Engineer: The target is a bacterial alkylhydroperoxidase. Its site spans several helices and loops near both ends of the chain, and the design facing it is an 89-residue minibinder.

Target sequence: MSPNIYKTIVKYDAQIYSETTLNKELIELVKVRISQLNGCAFCIDVHSKHALSLGISERKLLLLNAWKEAPLFTEQEQAALRWAEQVTFIQNLEDKQTQLHELKAHFNDKEIVDLTYLIGLVNVWNRLAISMNYEISR

Starting binder: NPFRPFITQKMLDVYFVVLDYSSELLKKAGTDAAKKTFAKLMDAFLDVAVEVADEHDDDSEETAMELVRALKNNKAVVNALAELIRLAQ

A model of the two together, with the target as the first chain:
Amino acid sequence: MSPNIYKTIVKYDAQIYSETTLNKELIELVKVRISQLNGCAFCIDVHSKHALSLGISERKLLLLNAWKEAPLFTEQEQAALRWAEQVTFIQNLEDKQTQLHELKAHFNDKEIVDLTYLIGLVNVWNRLAISMNYEISR
Amino acid sequence: NPFRPFITQKMLDVYFVVLDYSSELLKKAGTDAAKKTFAKLMDAFLDVAVEVADEHDDDSEETAMELVRALKNNKAVVNALAELIRLAQ
Repeated sequence: MSPNIYKTIVKYDAQIYSETTLNKELIELVKVRISQLNGCAFCIDVHSKHALSLGISERKLLLLNAWKEAPLFTEQEQAALRWAEQVTFIQNLEDKQTQLHELKAHFNDKEIVDLTYLIGLVNVWNRLAISMNYEISR
Repeated sequence: NPFRPFITQKMLDVYFVVLDYSSELLKKAGTDAAKKTFAKLMDAFLDVAVEVADEHDDDSEETAMELVRALKNNKAVVNALAELIRLAQ
């Protein structure tokens, strides 16, 4: 067991909230979306519940898997979700300059860095939860 | 599962309540002192959560309720939260 490493990862997650101006609802949408992409049931369950508590509708969460087609996501949310998918599948990322330029229409430079740290961290959590078989409670 | 997380799913509900409340206080205060106090609060929270998880080795409502009780009785948690509230006024 590595309680200190575990605590460090959780504190890093919490520190994003202390450092960022990113909206909490946006953060949770990004967390759920990445967890869908990686197929992490534990992470989808945890973050969907938290998203509901923040006021995100069930309908919006059900449609998140099809965010490109659904008219429920703001331009800022679409930019963040697109970036989340691109960073998650980093081996497929092309034309980084164009993608970063699109982000600048919706986020300042610090927020882009914060968002990218968030995306990286959620991918870490998804890998831990899946590989170590984190279980959903009843 | 010997590889389960220290903070169980039901304990994560408690974590998010604390995180959401304290991060709003931090945003209201907007100072470096508040950032340091927030970091102390989260560190103390995690110390309590790991201790409760070590003692209860399950993911139950009873364990999550024990976490709430332990947080309310922990001086480091109570003092950090009180200071963060003061800084946000």

Analyst: The structures and binding effects we discuss are all inferred by computation, with none observed experimentally.

Engineer: The first step is I7L, in the binder's opening loop. I7 rests against target Y6 and hydrogen-bonds to it through the backbone. How does leucine fare?

Analyst: It is predicted to be advantageous and joins the running best. Leucine keeps both interactions and also reaches target V10, although binder N1 and F6 lose some contact. Branching farther from the backbone probably suits this hydrophobic patch.

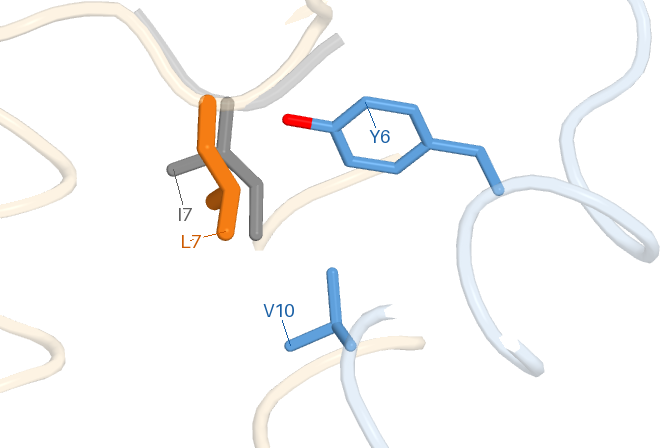
I7L beside target Y6 and V10, with the old side chain gray, the new one orange and target residues blue. In every panel, a dashed line is a polar contact in that particular model; the text follows the consensus of the predictions, so the two can differ.

Engineer: What about L26V, in the binder's first helix, where leucine lies against target S18?

Analyst: This replacement is also predicted to be advantageous and is carried forward. Valine still meets S18, while binder S23 settles against target Y17 and S18. Binder K35 trades its salt bridge with target E19 for packing. The shorter side chain may let the helix sit closer.

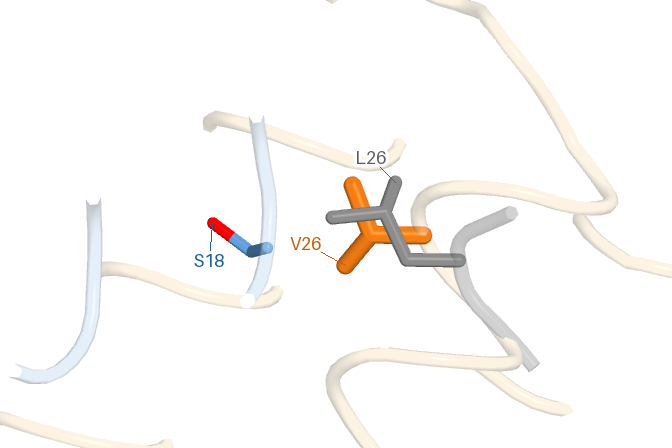
L26V next to target S18.

Engineer: In the same helix, L19 touches target A14 and Y17. What does L19W do?

Analyst: It is predicted to be severely damaging and is discarded. Tryptophan extends its contacts to target K24 and H50, but binder F16, S23 and E24 each lose packing. The bulky ring seems to crowd its neighbours out of position.

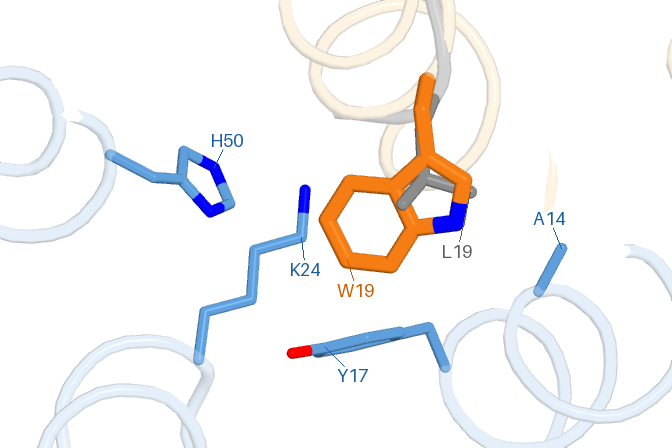
L19W among target A14, Y17, K24 and H50.

Engineer: And L19P, at that same contact with target A14 and Y17?

Analyst: Proline is predicted to be severely damaging too, so leucine stays. P19 has no lasting contact with the target, and binder D13 and K35 lose packing. Lacking a backbone amide hydrogen, proline probably disturbs the helix as well.

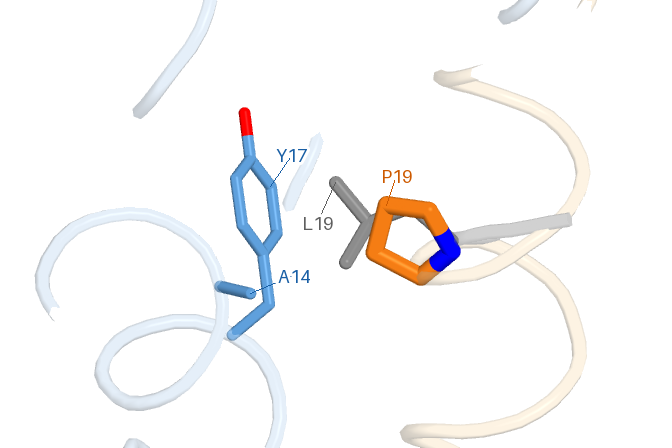
L19P with target A14 and Y17.

Engineer: Binder E24, also in the first helix, leans on target K24 and forms a salt bridge with it. What follows from E24A?

Analyst: Alanine is predicted to be tolerated, with no real change, and the running best keeps E24. Both interactions vanish with alanine, which suggests they contribute little.

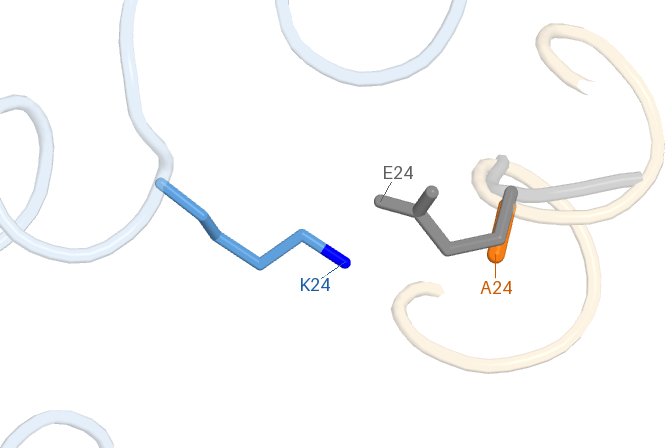
E24A opposite target K24.

Engineer: F16Y adds a hydroxyl to a first-helix ring that sits against target V46, H47 and H50. What happens?

Analyst: The prediction is neutral, so phenylalanine remains. Tyrosine lies against target Y17 and H50 and hydrogen-bonds to target K31, while binder Q9 and Y15 gain contacts. These gains may simply offset the ring leaving target V46 and H47.

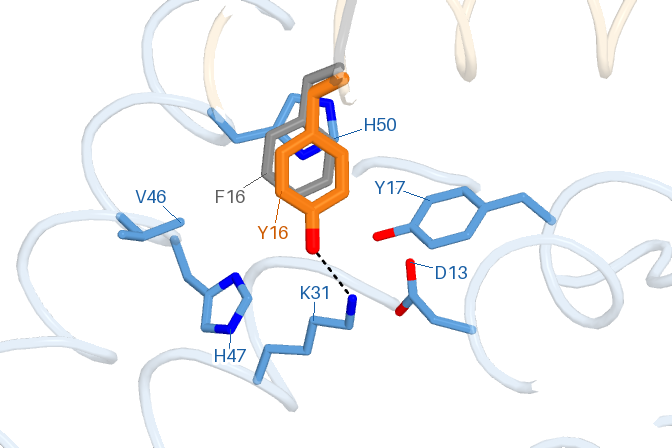
F16Y amid target Y17, K31, V46, H47 and H50.

Engineer: Early in that helix, Q9 touches target F42 and I136 and hydrogen-bonds to target D45 and the S137 backbone. How about Q9I?

Analyst: It is predicted to be tolerated, without benefit, and is left out. Isoleucine gives up the hydrogen bonds but fits against target F42, D45 and I136. Filling this space may matter more than polarity.

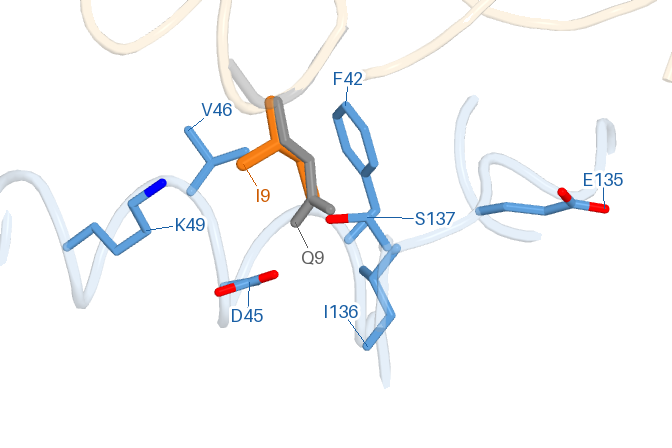
Q9I near target F42, D45, I136 and S137.

Engineer: F16G removes the binder ring that meets target V46, H47 and H50. What is the effect?

Analyst: This step is predicted to be damaging and is dropped. Glycine only grazes target H50, and its flexibility may weaken the helix. Since tyrosine is tolerated, the position appears to need a substantial side chain.

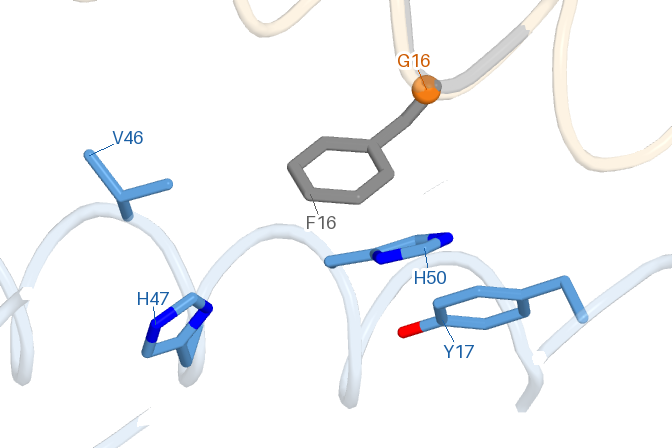
F16G facing target Y17, V46, H47 and H50.

Engineer: Back in the opening loop, binder F6 covers target M1, P3 and Y6. What of F6W?

Analyst: Tryptophan is predicted to be tolerated, leaving the running best unchanged. It keeps those partners and adds target S2, but the extra surface apparently brings nothing.

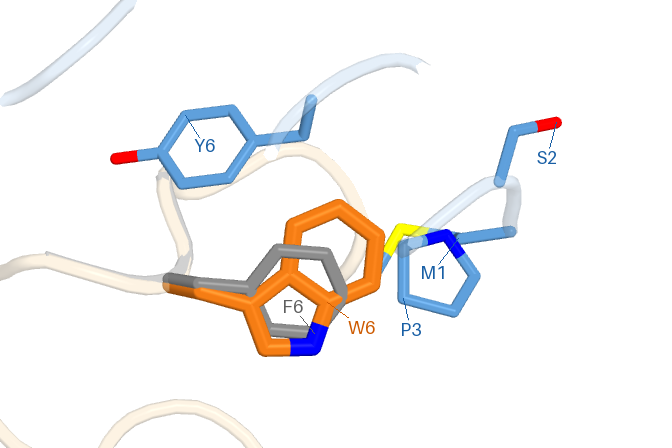
F6W alongside target M1, S2, P3 and Y6.

Engineer: In the first helix, binder D20 touches and hydrogen-bonds to target H50, and its backbone bonds to target K24. How does D20E compare?

Analyst: It is predicted to be damaging, so aspartate stays. Glutamate hydrogen-bonds to target Y17 and H50 and forms a salt bridge with target K24. However, binder S23 loses its bond to K24, and binder F16 leaves target H47. The extra length probably upsets a closely fitted network.

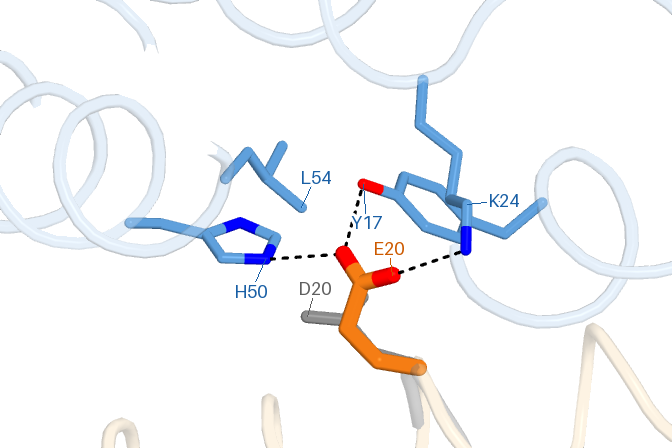
D20E among target Y17, K24, H50 and L54.

Engineer: And F6I, which puts a branched chain in place of the opening loop's ring on target M1, P3 and Y6?

Analyst: Isoleucine is predicted to be advantageous and enters the running best. It holds target P3 and Y6 but releases target M1, whose backbone now hydrogen-bonds to that of binder P2. Binder D59 also gains packing against target S137. A smaller side chain may give the two chains' N-termini room to pair.

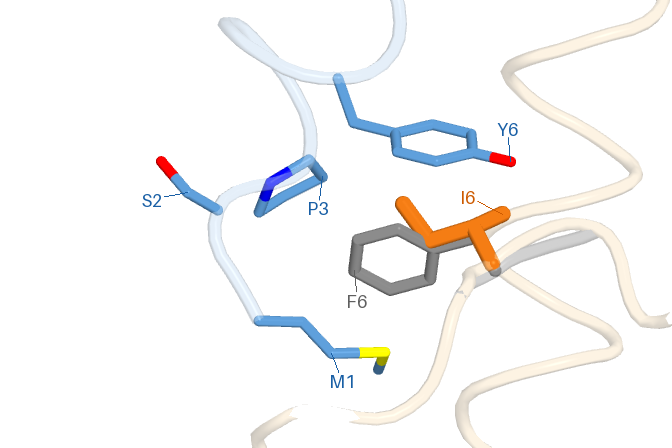
F6I beside target M1, S2, P3 and Y6.

Engineer: What does E24W do where the binder's glutamate pairs with target K24?

Analyst: It is predicted to be neutral and is not kept. Like alanine, tryptophan finds no stable partner, so this position seems permissive.

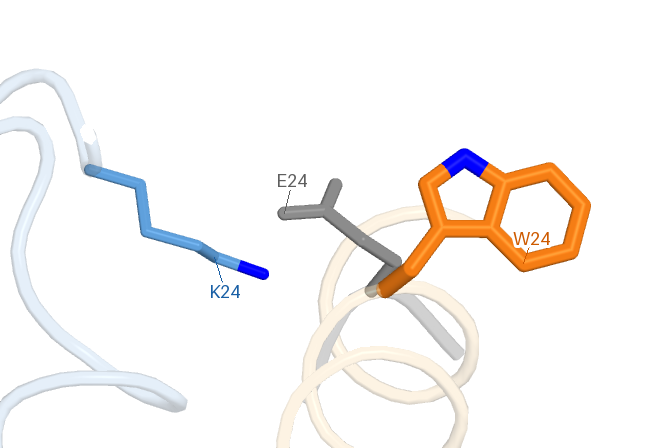
E24W near target K24.

Engineer: Binder K72, in the third helix, has no regular contact with the target. And K72L?

Analyst: The replacement is predicted to be tolerated, with no gain, so lysine stays. Leucine likewise remains off the interface, which likely explains the result.

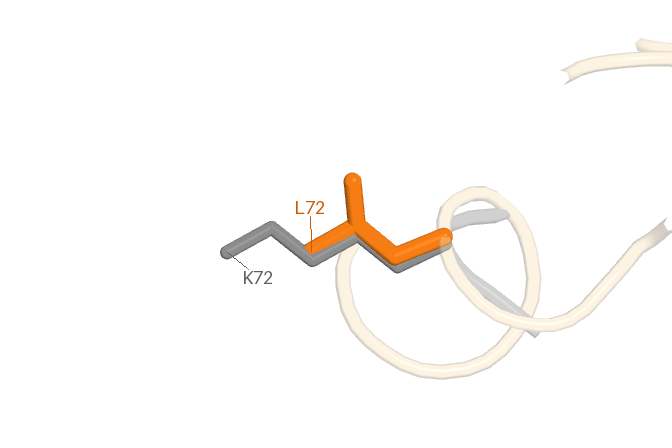
K72L, with no target residue close enough to draw.

Engineer: In a binder loop, D59 touches and hydrogen-bonds to target S137. How does D59T fare?

Analyst: It is predicted to be neutral, and D59 remains. Threonine meets target E135 and bonds to S137 through its backbone. Binder K10 loses its bond to S137 and sits near the like-charged target K49, so gains and losses may cancel.

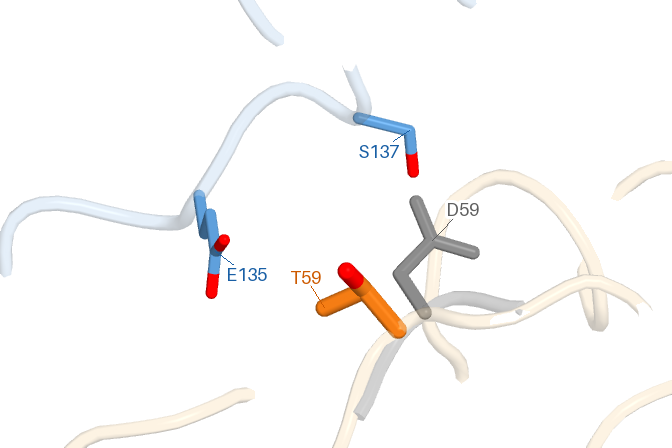
D59T with target E135 and S137.

Engineer: Binder K27, in the first helix, rests on target S18 and hydrogen-bonds to the backbone of target Y17 and T20. What about K27L?

Analyst: Leucine is predicted to be tolerated but is not adopted. It lies against target S18 and E19 without those bonds, and binder D20 loses its links to target K24. The contacts do not explain why this makes no real difference.

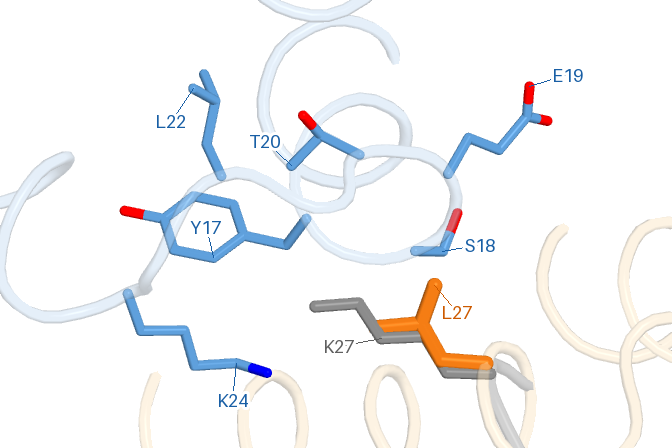
K27L by target Y17, S18, E19, T20 and K24.

Engineer: In the binder's second helix, D54 just brushes target M1. What does D54E bring?

Analyst: The prediction is neutral, so aspartate stays. Glutamate also only skims M1, probably too lightly to matter.

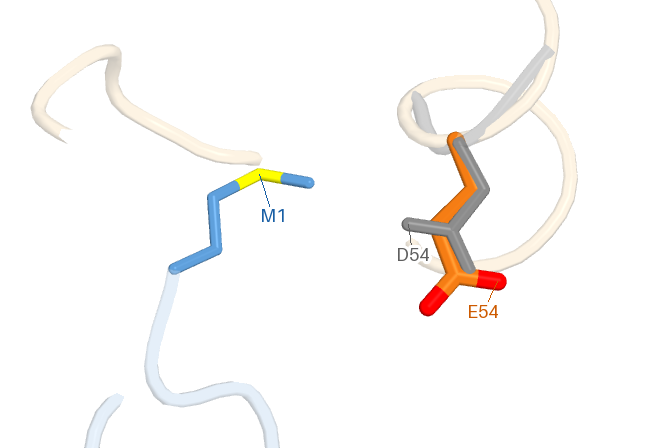
D54E near target M1.

Engineer: Which design is best overall?

Analyst: The one carrying F6I+I7L+L26V. It is predicted to be strongly advantageous over the start, with a confidently modelled interface.

Final binder: NPFRPILTQKMLDVYFVVLDYSSELVKKAGTDAAKKTFAKLMDAFLDVAVEVADEHDDDSEETAMELVRALKNNKAVVNALAELIRLAQ

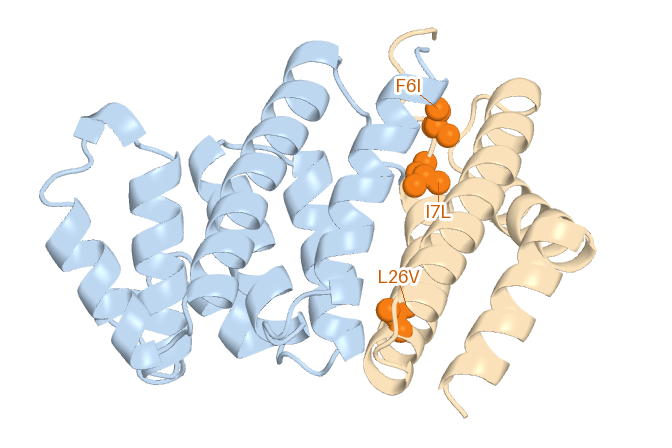
The whole final complex, with the target pale blue, the binder pale orange and side chains that differ from the start as orange spheres.

Engineer: What does this target want from a binder?

Analyst: The predictions favor medium-sized aliphatic side chains at binder positions 6 and 7, against target P3, Y6 and V10. Along the first helix, they favor an aromatic ring at 16 by target H50, leucine at 19 on target A14 and Y17, short aspartate at 20 between target K24 and H50, and compact valine at 26 on target S18. Binder positions 9, 24, 27, 54, 59 and 72 accept the replacements tried without improving. The predictions argue against tryptophan or proline at 19, glycine at 16 and glutamate at 20, even where the new side chain itself reaches more of the target.